Scientist: The target is a Type II and III secretion system protein from Pseudomonas.

Target sequence: MRWKIALLLLASASAASVQAADLKFSSAVDFTKMEVLLKDDQGANPDLVHLSVALAPAATERARAISLEALGQPLNLSINGQHISTGTVRSELGGELRITMSRSVAKRLLPTLID

Starting nanobody, numbered sequentially along the chain: QVQLQESGGGLVQAGGSLRLSCAASGSTFSALSFGWYRQAPGKEREFVATITMFGNTNYADSVKGRFTISRDNAKNTVYLQMNSLKPEDTAVYYCAVDRRGIFGYDDENAYWGQGTQVTVSS

Folding the sequences together gives this model.
């Protein structure tokens, strides 16, 4: 009796991760103004914290270029080495940003903004 | 929920002036960016001016030097001062607020007022 060796092709769905672009800020260098909205009872989600920033010129160009290249694709946002969020870029970024984060992320980030 | 109410429209002769107001309620005004847009009959809505939460302004080329956007955080009101009006400025003017974050995490939609008619006669 001859054994036939059947080559079993495993059609594994490769876990192809979507590689997100990175947008990294250092608040000491990249932010010229910062304001934090810690609470808005009239907001759609009161558990979110909003950071409004004005960018220095070089940071503005970097945000513009990265966001244009990543348009319609995921972008990882980090500030001072802290991951803030990942989301789909919907439009070119300018020199003033409203950055939305969970309260847990804000708890880690906010102390670093005043060093 | 943000609510916007425009006022100050009307009929004015060419070369005249009008000041539009946009009263905002239902959110923290100082944390919001605002814009004015206009729509003439048979045309698409077009950008006129914006003012950011930090008070920086931007204008359409067609209105630069004639229109000034401003805000009064104590009165929760955005203004559009329109000088040297031309018949081409005839439109319904809309106030809008953008509550979206960079990624649209919450408040992803722009909110619009009901509009105020501006008519510039020749």
């Amino acid at each position: 009796m001859r054994w036939k060796i059947a080559l079993l092709l495993l059609a594994s769905a490769s876990a192809a991760s979507v590689q997100a672009a990175d947008l990294k800020f250092s608040s000491a260098v990249d932010f010229t103004k910062m304001e934090v909205l810690l609470k808005d009872d009239q907001g759609a989600n009161p558990d979110l914290v909003h950071l409004s920033v004005a960018l220095a010129p070089a940071a503005t160009e970097r945000a513009r270029a990265i966001s244009l290249e990543a348009l319609g694709q995921p972008l990882n946002l980090s500030i001072n080495g802290q991951h803030i969020s990942t989301g789909t870029v919907r439009s070119e970024l300018g020199g003033e940003l409203r950055i939305t984060m969970s309260r847990s992320v804000a708890k880690r980030l906010l102390p670093t903004l005043i060093d | 929920q943000v609510q916007l109410q425009e006022s100050g429209g009307g009929l004015v002769q060419a070369g005249g002036s009008l000041r539009l107001s946009c009263a905002a309620s239902g959110s923290t005004f100082s944390a919001l960016s605002f814009g004015w847009y206009r729509q003439a009959p048979g045309k698409e809505r077009e950008f006129v001016a914006t003012i950011t939460m930090f008070g920086n302004t931007n204008y359409a080329d067609s209105v630069k030097g004639r229109f000034t956007i401003s805000r009064d955080n104590a009165k929760n009101t955005v203004y559009l001062q329109m000088n040297s009006l031309k018949p081409e400025d005839t439109a319904v003017y809309y106030c809008a607020v953008d509550r979206r974050g960079i990624f649209g995490y919450d408040d992803e939609n722009a909110y619009w007022g009901q509009g105020t008619q501006v008519t510039v006669s020749s």

Colleague: Every structure and binding outcome here comes from computation rather than experiment.

Scientist: What does N56R in the binder's CDR2 do?

Colleague: Computed binding goes up sharply. The starting design has no reliable pose, whereas this mutant docks with R56 forming a salt bridge to target E96. That charge pairing plausibly anchors the loop, and this becomes the best design so far.

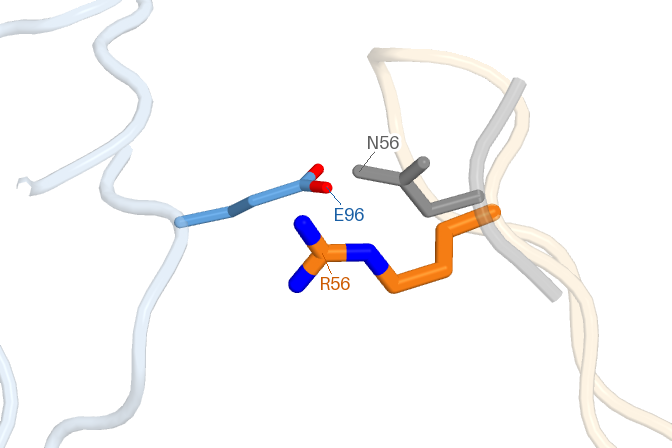
N56R beside target E96, with the old side chain gray, the new one orange and target residues blue. Dashes in these pictures mark polar contacts in a single prediction; a bond that most other predictions lack is treated as absent in the text.

Scientist: And adding R99F and D107T in CDR3?

Colleague: The pair is predicted to impair binding and is dropped. Binder R99 sits near the like-charged target R90, but phenylalanine finds no stable partner. The pose moves, and binder T107 only grazes that target arginine.

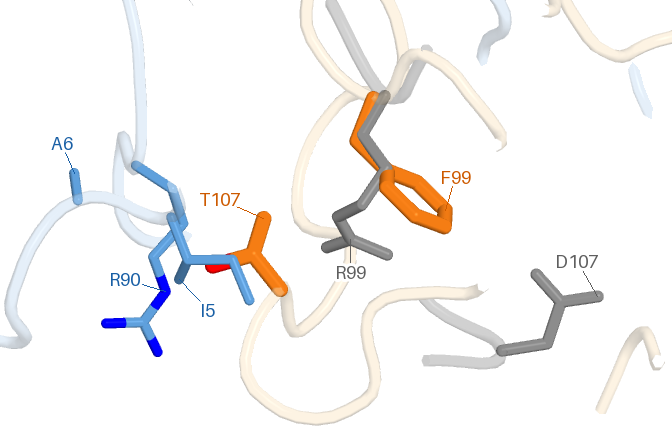
D107T and R99F with target I5, A6 and R90, the old binder overlaid on the new pose.

Scientist: What about T52I and F54A in CDR2, with R99W?

Colleague: This mutant is far less likely to bind, by the model, and has no credible pose. Binder T52 hydrogen-bonds to target E96, while binder F54 lies against target K33, E35, S52, V53, A54 and E96. Losing the hydroxyl or the ring could matter, but neither is isolated.

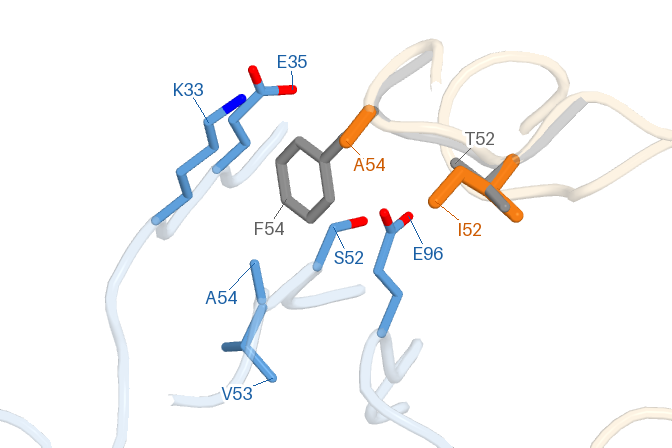
F54A and T52I on the earlier pose, with target K33, E35, S52, V53, A54 and E96.

Scientist: How does R56G fare with Y105F in CDR3?

Colleague: It is expected to be a weaker binder. Glycine gives up the salt bridge to target E96, and phenylalanine lacks the tyrosine's contacts with target L48 and T100. The binder also shifts, losing backbone hydrogen bonds to target R98.

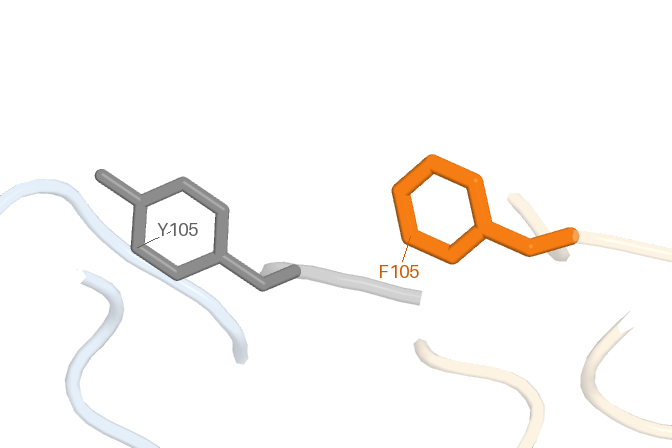
Y105F, the old binder overlaid on the new pose, with no target residue near enough to draw.

Scientist: Take T28I in CDR1 with R100T in CDR3.

Colleague: Computed binding goes down. Binder position 28 trades packing against target L37 and H50 for a backbone hydrogen bond to target D40, perhaps a poor exchange. Binder position 100 only skims the target either way.

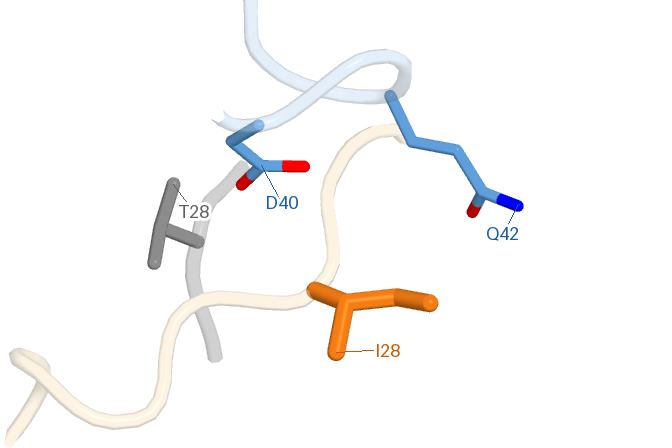
T28I with target D40 and Q42, the old binder overlaid on the new pose.

Scientist: What happens with F103S and G104S in CDR3?

Colleague: Together they are predicted to be harmful. Binder F103 covers target L75, L77 and G87, and its backbone pairs with target R98 and T100. Serine loses these interactions as the pose changes, probably being too small and polar for the leucines. Binder S104 gains packing against target T86, apparently too little to compensate.

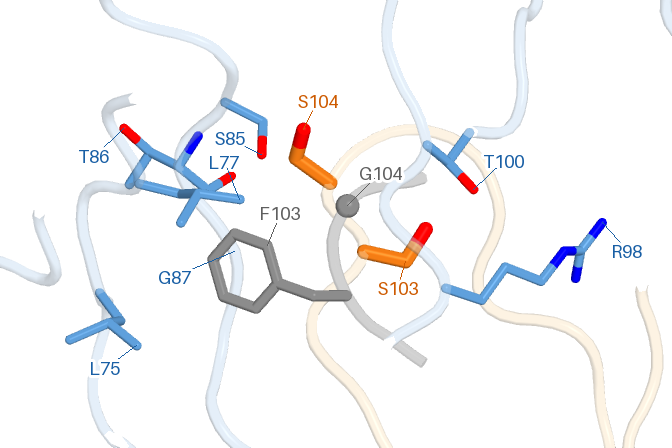
F103S and G104S with target L75, L77, S85, T86, G87, R98 and T100.

Scientist: And A31L in CDR1, with R99D and I102V in CDR3?

Colleague: The set is predicted to be harmless but no help, so the best design so far still carries only N56R. Leucine extends the alanine's contact with target R98 to L37 and H50. Aspartate removes the like charge near target R90 without finding a partner, and valine rests on target R98 as isoleucine does. The added contacts don't explain the unchanged outcome.

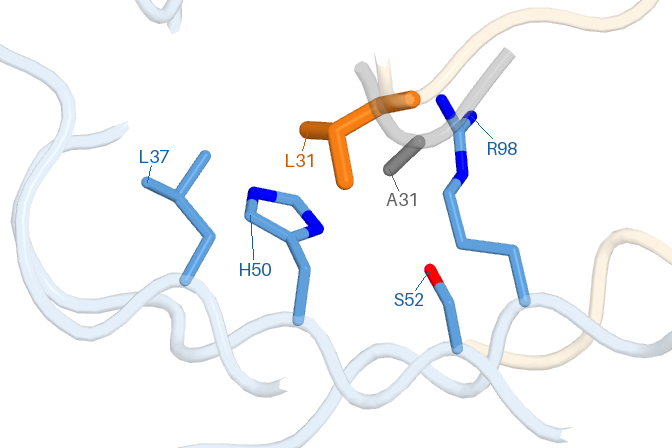
A31L with target L37, H50, S52 and R98.

Scientist: Suppose I102V comes with G104E.

Colleague: That mutant is less likely to bind, by the model. Valine only brushes target R98 here. Glutamate packs against target T100, which glycine hardly reaches, but binder F103 loses its backbone bond to that threonine. The loop may be less well seated.

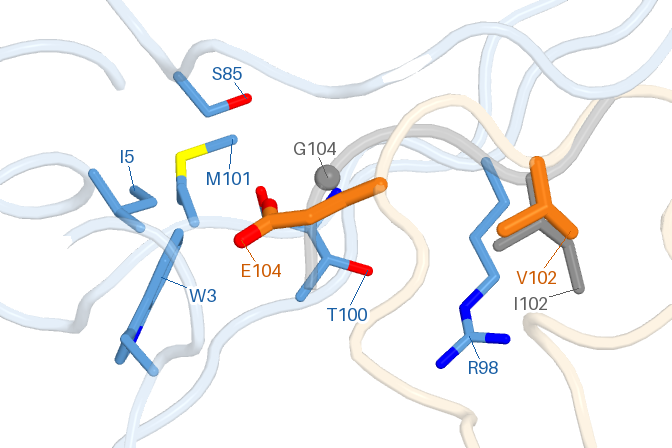
G104E and I102V with target W3, I5, S85, R98, T100 and M101.

Scientist: What does R56S do alone?

Colleague: It is predicted to impair binding, so arginine stays. The salt bridge to target E96 becomes a hydrogen bond, the pose moves, and binder A31 leaves target R98. In this background the charge seems to help position the binder.

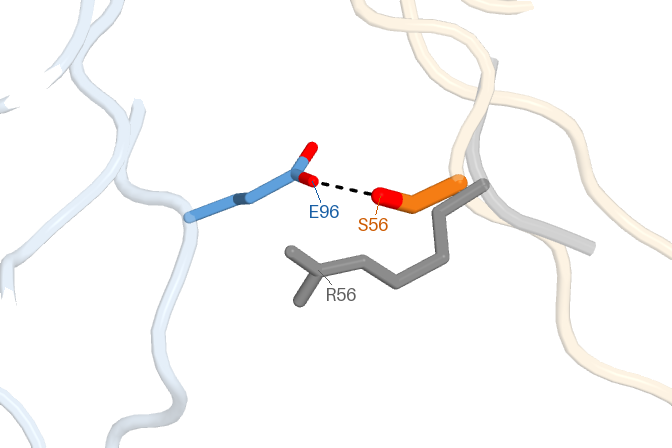
R56S with target E96.

Scientist: How about A31L, R99D and G104E together?

Colleague: Computed binding goes up, and all three are kept. In a shifted pose, binder L31 adds packing against target L37 and H50, and binder D99 forms a salt bridge with target R98. Binder E104 pairs backbones with target T88 and lies against target R90. Acidic side chains plausibly suit these arginines, though each substitution has appeared without a gain, so the combination seems to matter.

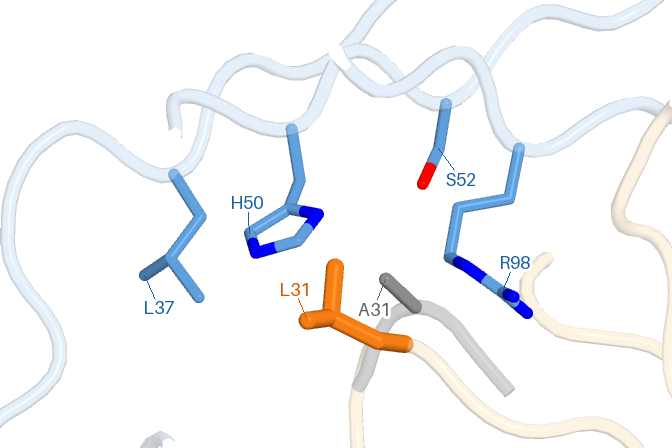
A31L with target L37, H50, S52 and R98.

Scientist: From there, what about L31E, R100I and Y105H?

Colleague: This is expected to be a much weaker binder, with no dependable pose. A charge replaces the leucine lying against target L37, H50 and R98. The others alter binder R100, which packs against target L97, and binder Y105, which hydrogen-bonds to target S85. Any of them could be responsible.

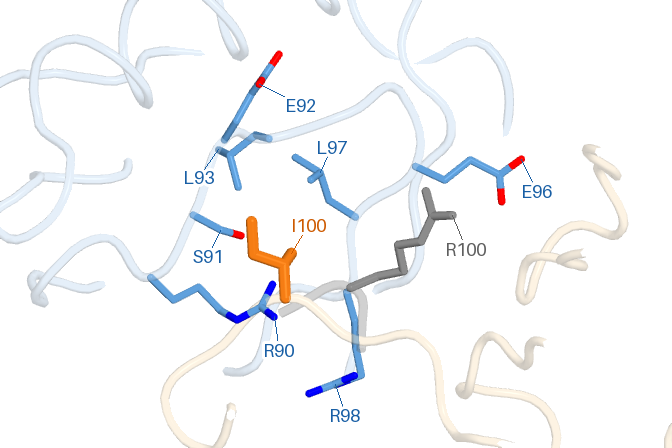
R100I on the earlier pose, with target R90, S91, E92, L93, E96, L97 and R98.

Scientist: And D99R with I102V?

Colleague: Computed binding falls. The salt bridge to target R98 disappears, and binder position 102 moves from target L93, L97 and I99 onto R98. CDR3 slips back toward its earlier backbone pairing, suggesting that binder D99 helps hold the newer arrangement.

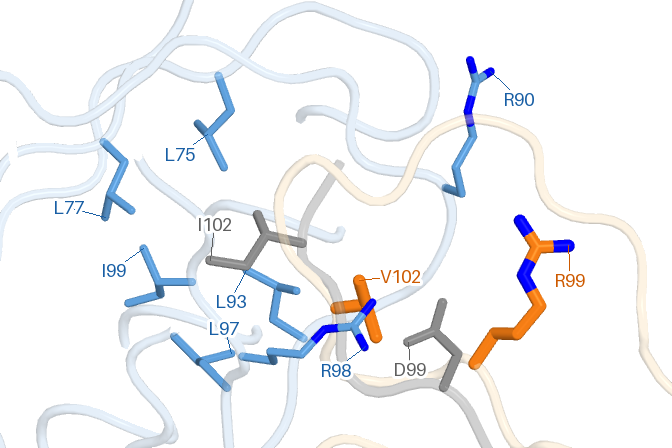
I102V and D99R with target L75, L77, R90, L93, L97, R98 and I99.

Scientist: What if I102V is paired with D107I?

Colleague: The pair is predicted to improve binding and joins the best design so far. Valine stays on target L93 and L97, while its backbone bond switches from target R90 to R98. Binder position 107 swaps a salt bridge with target R90 for packing, and binder D106 gains contacts with target R98 and T100. Neither substitution can take the credit alone.

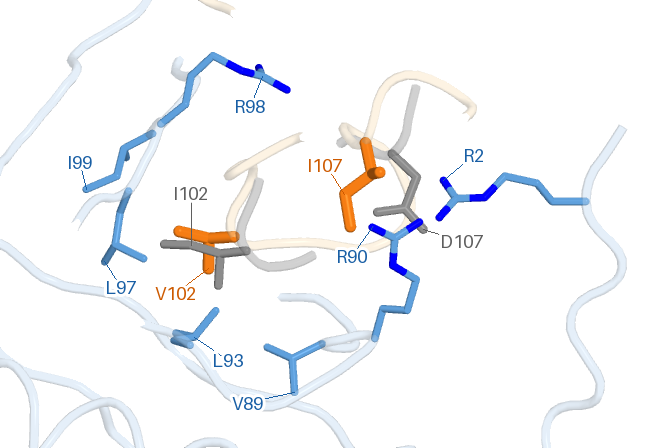
I102V and D107I with target R2, V89, R90, L93, L97, R98 and I99.

Scientist: How do F54Y and G101A fare?

Colleague: They are predicted to be very harmful, and no convincing pose remains. Tyrosine adds a hydroxyl to a ring already lying against the target's strands. Alanine may restrict CDR3 at a glycine that scarcely meets target R98. Their effects can't be separated.

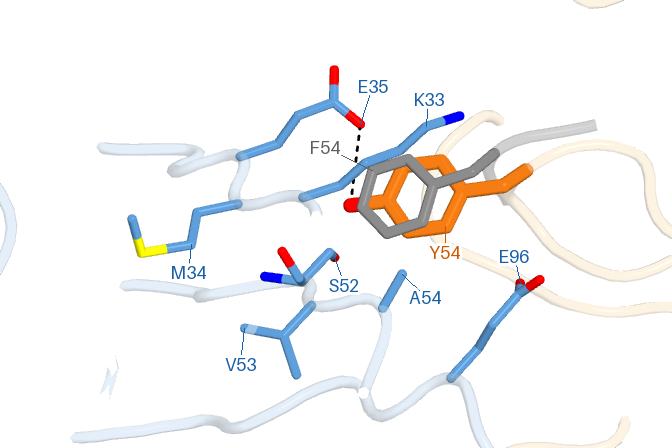
F54Y with target K33, M34, E35, S52, V53, A54 and E96.

Scientist: Consider R56S with Y105D.

Colleague: This mutant is expected to be a stronger binder, and both substitutions carry forward. Serine again replaces the salt bridge to target E96 with a hydrogen bond. Aspartate loses the tyrosine's bond to target S85, and binder D106 and I107 lose contacts, but binder E104 gains a salt bridge to target R90. Given the earlier result for R56S alone, Y105D or the changed background probably makes the difference.

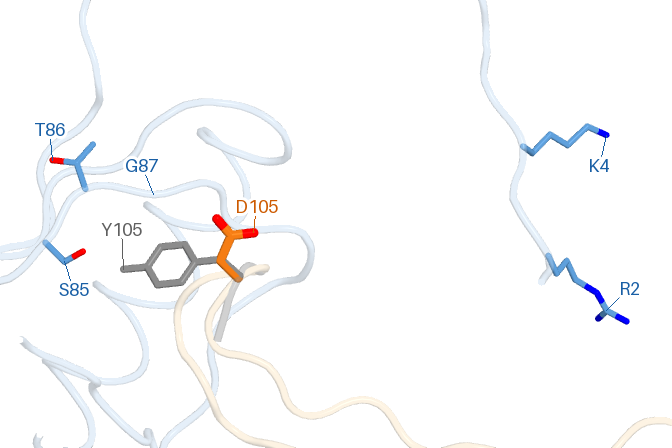
Y105D with target R2, K4, S85, T86 and G87.

Scientist: And F54W by itself?

Colleague: Computed binding drops steeply. Tryptophan covers the same target residues and adds a hydrogen bond to target E35. However, binder M53 leaves target L97, and binder E104 loses its salt bridge. The larger ring may disturb the wider fit.

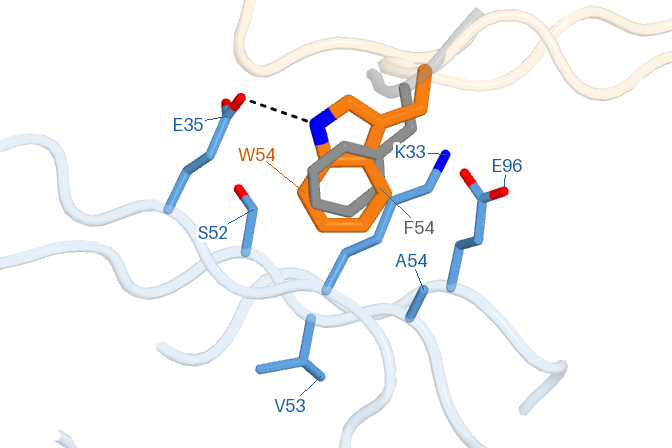
F54W with target K33, E35, S52, V53, A54 and E96.

Scientist: What about T52P, R100T and G101Q?

Colleague: By the model, this mutant is much less likely to bind, and it fails to dock reliably. Proline removes the hydroxyl available to target E96. The other substitutions could distort CDR3 where binder R100 pairs backbones with target R98, but the cause is unresolved.

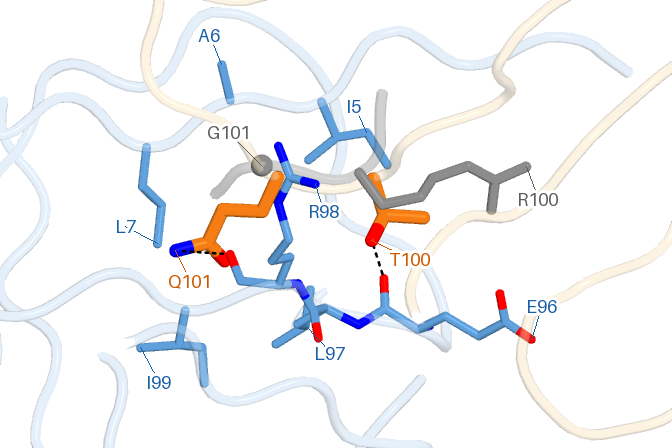
G101Q and R100T with target I5, A6, L7, E96, L97, R98 and I99.

Scientist: And F103H with E104P?

Colleague: They are predicted to impair binding severely, leaving no trustworthy pose. Histidine is more polar than the phenylalanine lying on target L75 and L77. Proline cannot form a salt bridge with target R90 and may disrupt backbone pairing with target T88.

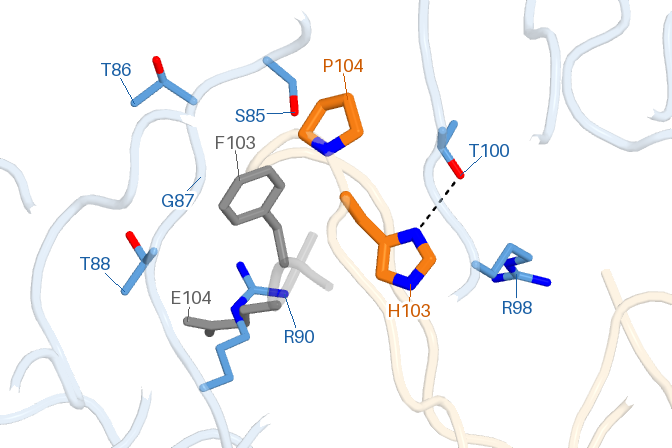
F103H and E104P with target S85, T86, G87, T88, R90, R98 and T100.

Scientist: Which design is best overall?

Colleague: The one carrying A31L, N56S, R99D, I102V, G104E, Y105D and D107I. It has a confidently modelled interface and is expected to be a far stronger binder than the start.

Its sequence is: QVQLQESGGGLVQAGGSLRLSCAASGSTFSLLSFGWYRQAPGKEREFVATITMFGSTNYADSVKGRFTISRDNAKNTVYLQMNSLKPEDTAVYYCAVDDRGVFEDDIENAYWGQGTQVTVSS

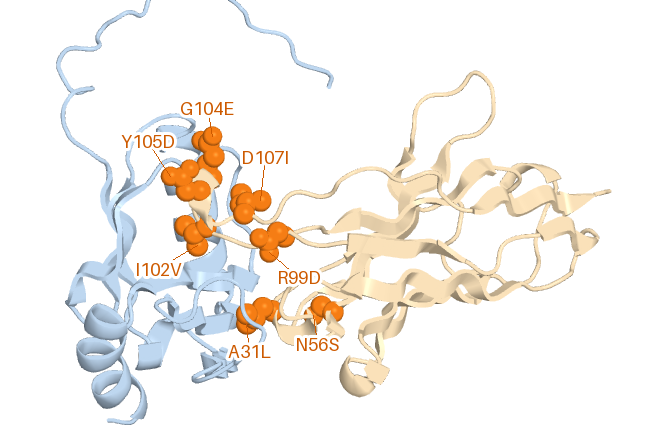
The final complex, target pale blue and binder pale orange, with side chains that differ from the start as orange spheres.

Scientist: So what does this target want from a binder?

Colleague: The predictions favor phenylalanine at binder position 54, against the strands around target S52, and at binder position 103, over target L75 and L77. They also favor aliphatic side chains: binder L31 on target L37 and H50, and binder V102 on target L93 and L97. Target E96 suits hydrogen-bond donors at binder positions 52 and 56, with arginine or serine at 56 depending on context. Acidic binder residues 99 and 104 complement target R98 and R90, while the CDR3 backbone pairs with target R98 and T88.

The predictions disfavor tryptophan at binder position 54. Less certainly, because the substitutions come in groups, they argue against other replacements there, polar residues at 103, glutamate at 31, a return to arginine at 99, and proline at 52 or 104.